# Editing a nanobody against a bacterial DUF1805 protein

The surface this nanobody covers on its target, a bacterial DUF1805 domain-containing protein, is a largely hydrophobic patch of strands and loops, bordered by charged residues and helices. Structures and binding outcomes here are all computed, and none has been measured.

Target sequence: MDAGAIQEHLELLQFDLARPLLVMKAPKGILGCGYINVETCNKTGEVCAIVTGVNTFDDMRKAKVVATSNKAVELGIQVGESGQDALNKMR

Starting nanobody: QVKLEESGGGLVQAGGSLRLSCAASGRTSSLNAVGWFRQTPGKERELVAAIFFTINLTHYADSVKGRFTISRDNAKSTVYLQMNSLKPEDTAVYYCAAPGERPGENYWGPGTQVTVSS

Co-folded model of the target and the binder:
């Protein structure tokens, strides 16, 4: 059990592949792995931040954000910050 | 605990359409996403499309964008993959999957063959 996920009200989603598809759903948005396309998030108006090169949820927290949806930018999420920093803004 | 079963596969001419169904049964109250994957012999399974129920998000692989549509019917616990403008390259065994209760553990259906002839 990820104690931080409980405190942050996160829902953790993983499809087990050669490269896992990982999504961390926070109250105000999602942190997604490279399978997730920000253009889809822009169409739905979702807050999405994308990290790549990740195989675990811990990796996702440590990795740097490489893409942000328009709504994520409005929330102050920036390319280059950590996944954890992005999650903190989605609380 | 959750059982997934695909249907709707078959043989179709290039340019044609098929609709796949993924029926979920068992303890489905924990389902929060379903993905469609495909595999050709000798290759890894690849993600085709996913639908995330709790955030109303759909995702598509670049190779199928604009041709395939994932959707669901909440009343029936069924997720669909509408496949239009099919190409021979879409030939594969198609699987639906859902995240399990533990990371790294997925529920998988047995697969359905889709064959697109030129």
């Amino acid at each position: 059990m990820d104690a931080g996920a409980i405190q942050e009200h996160l829902e953790l989603l993983q499809f087990d592949l050669a490269r896992p598809l990982l999504v961390m759903k926070a109250p105000k948005g999602i942190l997604g792995c490279g399978y997730i396309n920000v253009e889809t998030c822009n169409k739905t108006g979702e807050v999405c931040a994308i990290v790549t090169g990740v195989n675990t949820f811990d990796d996702m927290r440590k990795a740097k954000v490489v893409a942000t949806s328009n709504k994520a930018v409005e929330l102050g999420i920036q390319v280059g910050e950590s996944g954890q920093d992005a999650l903190n803004k989605m609380r | 605990q959750v059982k997934l079963e695909e249907s709707g596969g078959g043989l179709v001419q290039a340019g044609g359409s098929l609709r796949l169904s993924c029926a979920a049964s068992g303890r489905t109250s924990s389902l929060n996403a379903v993905g469609w994957f495909r595999q050709t012999p000798g290759k890894e399974r690849e993600l085709v499309a996913a639908i995330f129920f709790t955030i109303n998000l759909t995702h598509y692989a670049d190779s199928v964008k604009g041709r395939f549509t994932i959707s669901r019917d909440n009343a029936k616990s069924t997720v669909y993959l509408q496949m239009n403008s099919l190409k021979p390259e879409d030939t594969a065994v198609y699987y639906c999957a859902a995240p399990g209760e533990r990371p790294g553990e997925n529920y998988w259906g047995p697969g359905t063959q889709v064959t697109v002839s030129s």

Numbering runs sequentially along each chain, with no antibody scheme. The target's F15 sits among the binder's A33 (CDR1), F37 (framework), and P99 and N106 (CDR3). From CDR2, F52 covers the target's L13, L21, V23 and I36, while T54, I55, L57 and H59 reach toward K25, I30, Y35 and the helix bearing T40. Every edit is to the binder, and each mutant is compared with the working design, the best so far.

## I55V and N106H

The I55V and N106H mutant is predicted to have lower affinity. In CDR2, I55 lies against the target's K25 and I30, while CDR3's N106 touches F15 and hydrogen-bonds to the D16 backbone. Valine shortens one contact and histidine may spoil the other, but the mutant cannot be placed reliably, so the cause stays open.

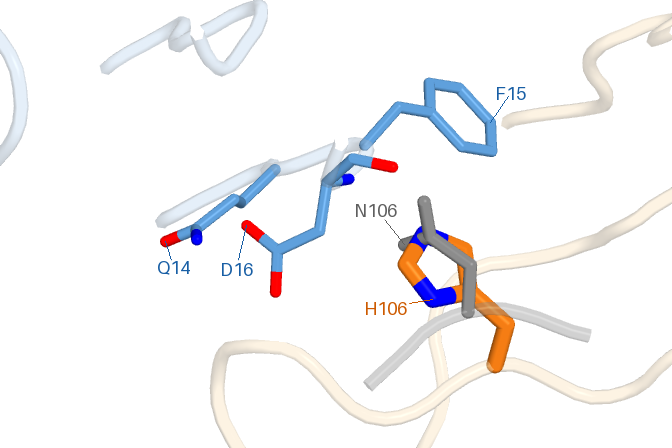
N106H beside the target's Q14, F15 and D16, with the old side chain gray, the new one orange and target residues blue. The close-ups each come from a single predicted structure, whose polar contacts are dashed; a bond that most other predictions lack is treated as absent in the text.

## G35M

With G35M present, the modelled hold loosens. The binder's G35, in CDR1, only grazes the target's F15, and methionine leaves the complex without a dependable arrangement. Glycine may be providing room that a side chain would take away.

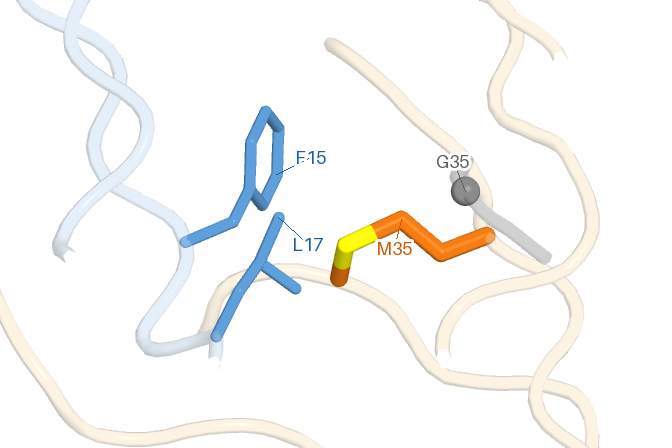
G35M with the target's F15 and L17.

## N32Q and G35Q

With N32Q and G35Q, the binder is expected to hold less firmly. N32, in CDR1, hydrogen-bonds to the target's E11 and touches L13. Glutamine pushes that amide farther out, and the second edit again fills the space near F15. Either could contribute, and the model is too uncertain to show new contacts.

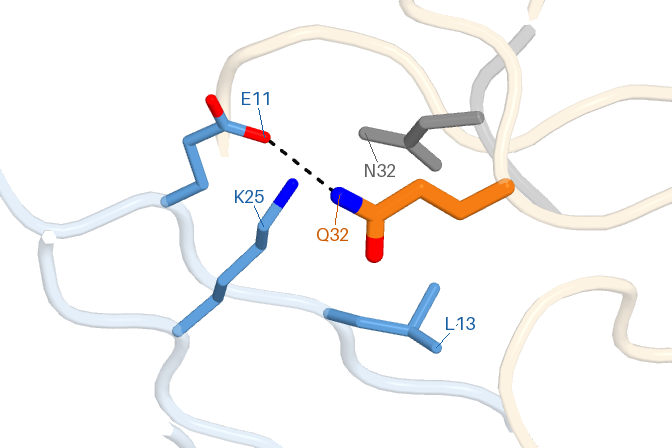
N32Q with the target's E11, L13 and K25.

## A33R and N106T

A33R with N106T amounts to a predicted downgrade, with no trustworthy binding geometry. Both original residues flank the target's F15. Arginine brings a long, charged chain to that ring, and threonine may be too short to keep N106's bond to the D16 backbone.

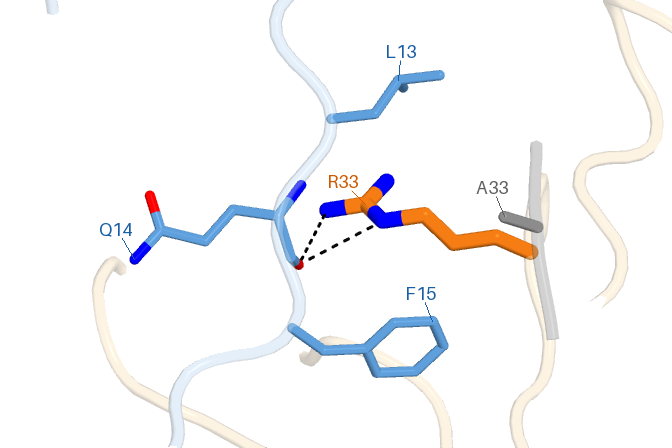
A33R with the target's L13, Q14 and F15.

## N32R and T54W

N32R and T54W together appear to help binding in the model. N32 and T54 both hydrogen-bond to the target's E11. In their place, R32 bonds to the L12 backbone, and W54 keeps the K25 contact while spreading over L13 and V23. The binder's N106 also gains a bond to the Q14 backbone.

Arginine's reach and the indole's broad nonpolar face plausibly suit these strands, though their contributions cannot be separated. This mutant becomes the working design.

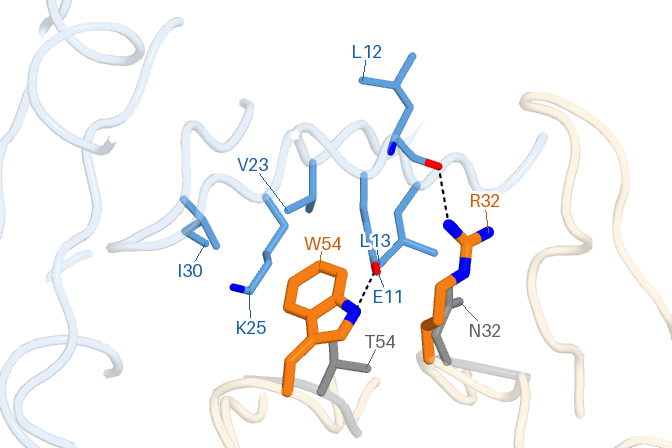
N32R and T54W with the target's E11, L12, L13, V23, K25 and I30.

## G35A and P99Y

G35A with P99Y is classed as strongly affinity-reducing by prediction. CDR3's P99 rests on the target's L13 and F15, and G35 is also near F15. Both edits add bulk around that ring, so crowding is a reasonable guess, but no clear binding mode emerges.

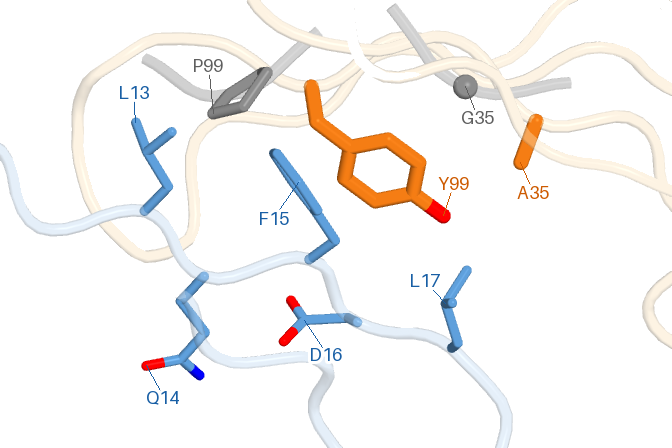
G35A and P99Y with the target's strand and loop from L13 to L17.

## V34F and T58S

Given V34F and T58S, the computed grip stays about the same. Before and after, position 34 in CDR1 only brushes the target's F15, and position 58 in CDR2 only brushes T40. Nearby, the binder's H59 trades a backbone bond to Y35 for one to N37. Both side chains probably point mostly away from the interface, and the working design is unchanged.

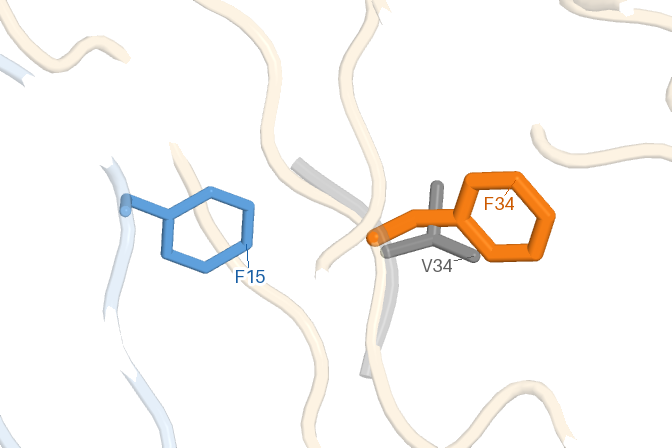
V34F with the target's F15.

## A33F

With A33F, the predicted hold is weaker. Alanine touches only the target's F15, whereas phenylalanine also reaches L13 and L21. However, the binder's P103 leaves the target's F57, and N106 loses its bond to the Q14 backbone. The ring may win its extra contacts at the cost of unsettling CDR3.

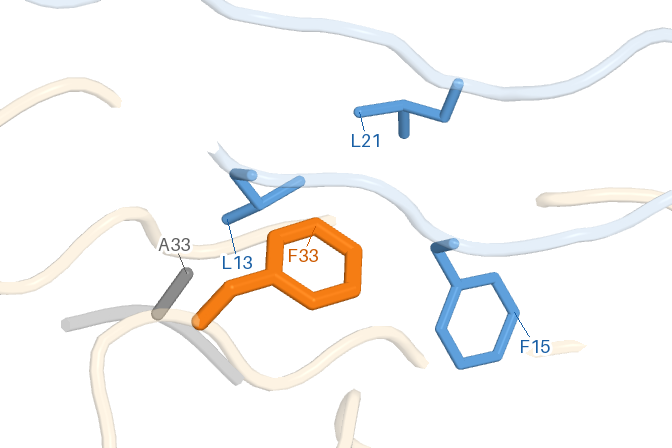
A33F with the target's L13, F15 and L21.

## F52H

F52H is a large downgrade to predicted binding. Histidine keeps the target's L13 and V23 but gives up L21 and I36. The binder's W54 also leaves V23, and the backbone bonds made by H59 and N106 to Y35 and Q14 disappear. A smaller, more polar ring seems a poor match for this aliphatic cluster.

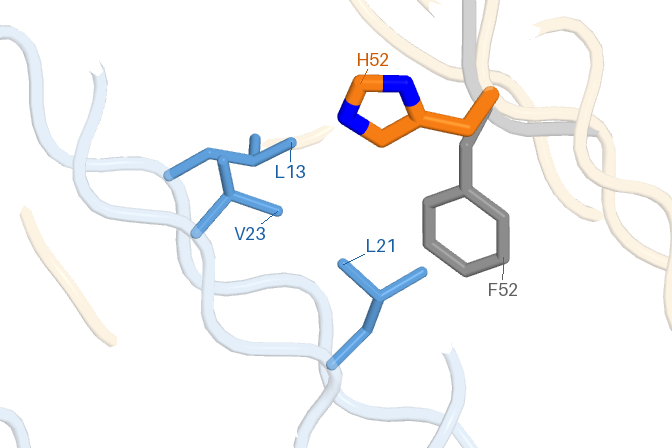
F52H with the target's L13, L21 and V23, the old binder overlaid on the new pose.

## A33H and G35L

A33H with G35L looks very damaging to computed binding. Two tiny residues beside the target's F15 give way to an imidazole and a branched chain. The complex has no convincing fit, consistent with limited room here.

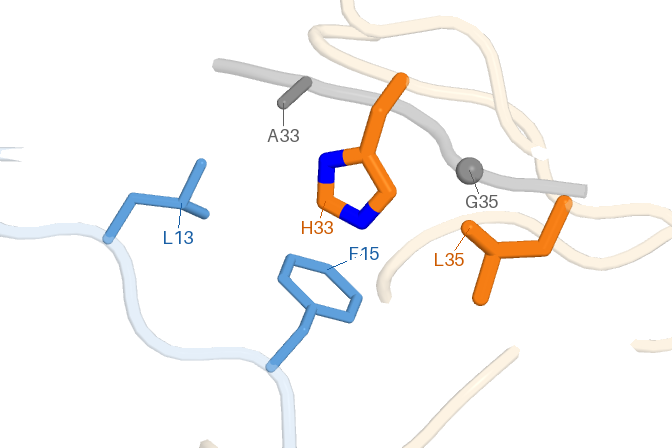
A33H and G35L with the target's L13 and F15.

## F52Y

F52Y is predicted to enhance affinity. Tyrosine keeps the target's L13, V23 and I36, though not L21. Elsewhere, the binder's L47 and A50 gain L17 and A97 gains F15, while F37 leaves F15 and R32 loses its L12 bond.

No hydrogen bond appears for the hydroxyl, so the benefit may come from a subtle reseating of the interface. The working design now carries N32R, F52Y and T54W.

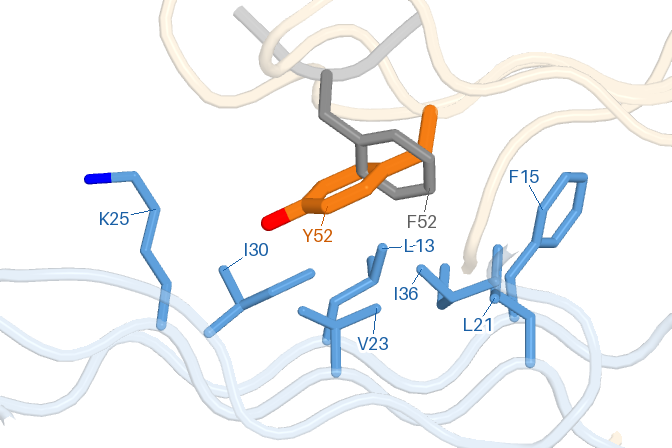
F52Y among the target's L13, F15, L21, V23, K25, I30 and I36.

## P99A

Once P99A is in place, the modelled grip loosens. Alanine still touches the target's L13 and F15, but the binder shifts, and its L47 and A50 come off L17. Proline's ring restricts the backbone, so its value may lie in shaping CDR3 as well as in direct contact.

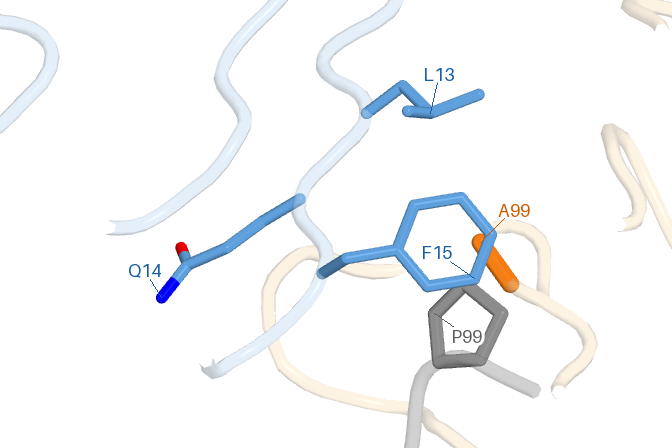
P99A with the target's L13, Q14 and F15.

## A33V and Y52T

With A33V and Y52T, the binder is expected to hold far less firmly. V33 adds the target's L13 to its F15 contact, but T52 makes no lasting contact where tyrosine covers L13, V23 and I36. N106 also loses its bond to the D16 backbone. The missing ring is the likelier culprit, though the edits are not separated.

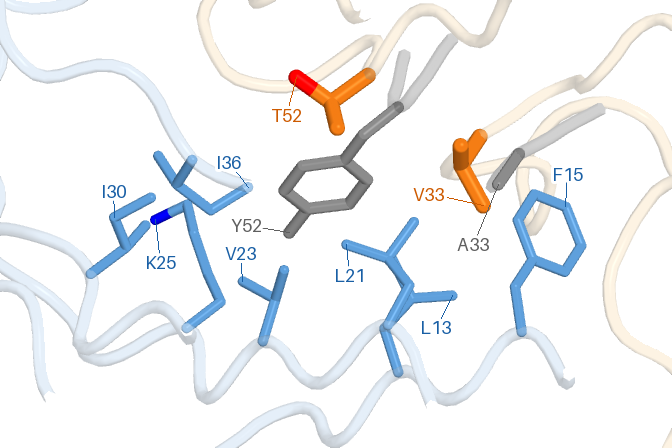
A33V and Y52T with target residues including L13, F15, V23 and I36.

## P99E

P99E comes out as a major predicted downgrade, and the binder finds no well-defined position. Glutamate removes proline's constraint and brings a charge to the target's nonpolar L13 and F15, near the acidic D16. That added mismatch could explain why it fares worse than alanine.

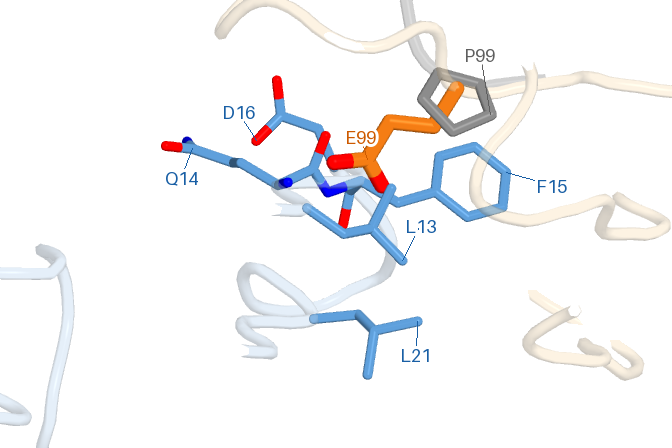
P99E with the target's L13 to D16 and L21, overlaid on the earlier design's pose.

## I55V and G104L

I55V with G104L seems, in the model, to hurt binding badly. I55 now lies on the target's helical T40, C41 and T44, and the backbone of G104 in CDR3 hydrogen-bonds to D16. Valine has less reach and leucine may disfavor the loop's turn, but the prediction is too unsettled to assign blame.

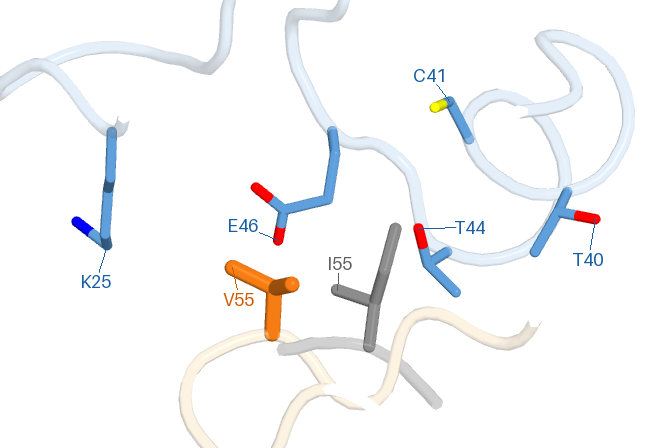
I55V with the target's K25, T40, C41, T44 and E46.

## A33L and Y52F

The A33L and Y52F mutant has reduced predicted affinity. Like alanine, L33 touches just the target's F15, while F52 keeps V23 and I36 but loses L13. The L17 and F15 contacts that arrived with tyrosine disappear. This fits the earlier preference for Y52, although leucine may add its own cost.

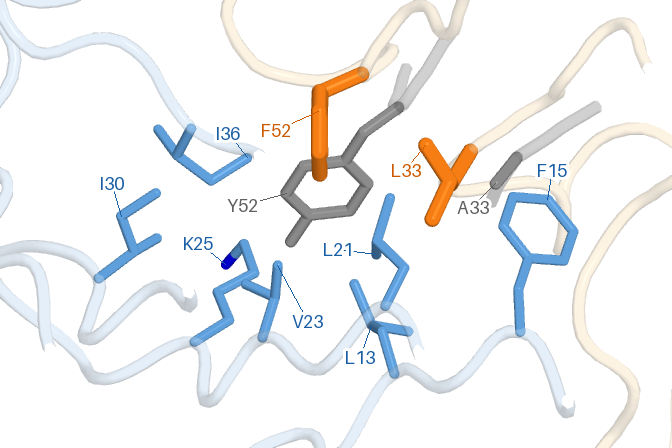
A33L and Y52F with target residues including L13, F15, V23 and I36.

## L57W and A97V

With L57W and A97V present, the computed hold tightens. The binder's L57, in CDR2, touches the target's I36 and T40. Tryptophan instead spans L17, L21, Y35 and I36 and hydrogen-bonds to the Y35 backbone. In CDR3, V97 keeps alanine's F15 contact with a larger side chain.

R32 regains its L12 bond and P103 meets the target's F57, while G104 and N106 lose their earlier bonds to D16. The indole, offering both nonpolar area and a hydrogen-bond donor, is an attractive explanation, but valine may share the credit. Both edits join the working design.

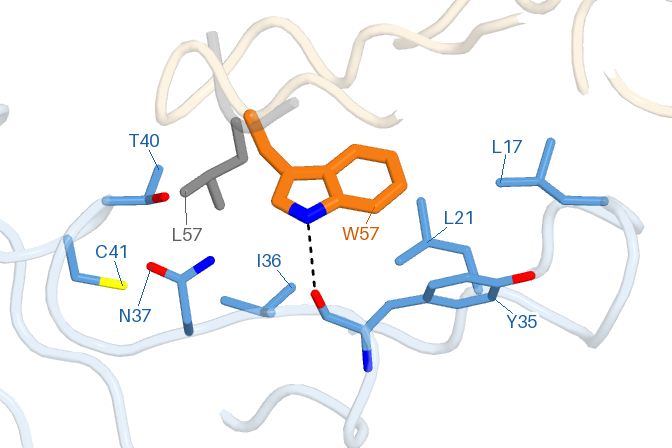
L57W with the target's L17, L21, Y35, I36, N37, T40 and C41.

## V34D and W57I

With V34D and W57I, the predicted hold is much weaker, and no credible docking remains. Isoleucine lacks tryptophan's span and cannot replace its bond to the target's Y35. Aspartate, at a position that scarcely meets F15, may put a charge into the nanobody's own core.

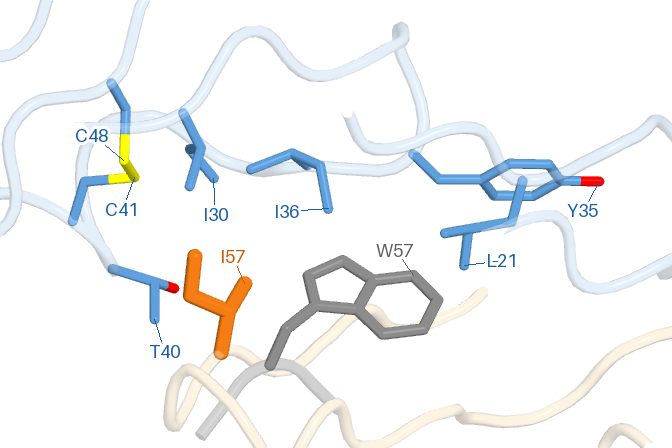
W57I with target residues including L21, I30, Y35 and I36.

## V97F and P99V

V97F with P99V represents a steep drop in expected binding. Both positions touch the target's F15, and P99 also meets L13. The larger ring may crowd F15 while valine relaxes the loop, though the mutant's placement is too doubtful to confirm either idea.

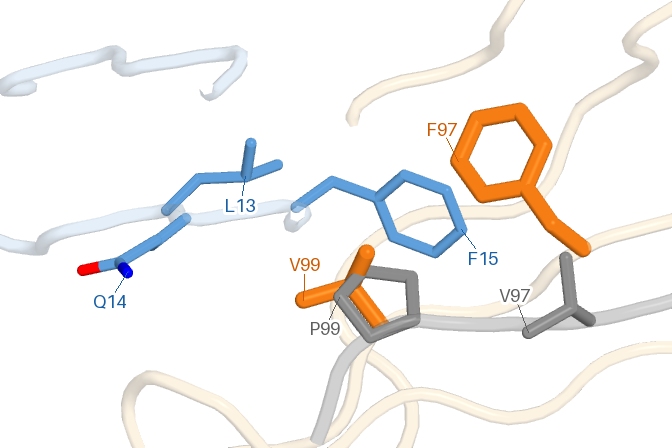
V97F and P99V with the target's L13, Q14 and F15.

## What this target wants

The best design carries N32R, F52Y, T54W, L57W and A97V. Its modelled interface is confident, and its predicted binding is far better than that of the starting nanobody.

Final nanobody: QVKLEESGGGLVQAGGSLRLSCAASGRTSSLRAVGWFRQTPGKERELVAAIYFWINWTHYADSVKGRFTISRDNAKSTVYLQMNSLKPEDTAVYYCVAPGERPGENYWGPGTQVTVSS

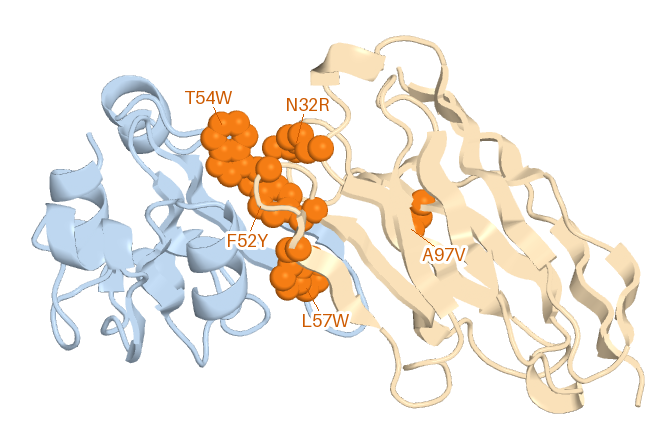
The whole final complex, with the target pale blue, the binder pale orange and side chains that differ from the start as orange spheres.

The predictions favor large aromatics in CDR2. Y52 covers the target's L13 and V23, W54 ends up against K25 and E46, and W57 spans L17, L21, Y35 and I36 while bonding to the backbone. The binder's I55 adds aliphatic contact with I30, I36 and T40, and its F37, L47 and A50 surround L17. Polar contacts sit at the rim, where R32 forms a salt bridge with E11 and a bond to the L12 backbone, and N106 bonds to D16.

Around the target's F15, the models prefer compact residues: alanine at binder position 33, glycine at 35, valine at 97 and proline at 99. Of the retained edits, only F52Y is tested alone, so the others are best treated as pairs. The predictions argue against enlarging positions 33 or 35, replacing P99, putting a smaller, more polar residue at 52, or bringing charge up against F15.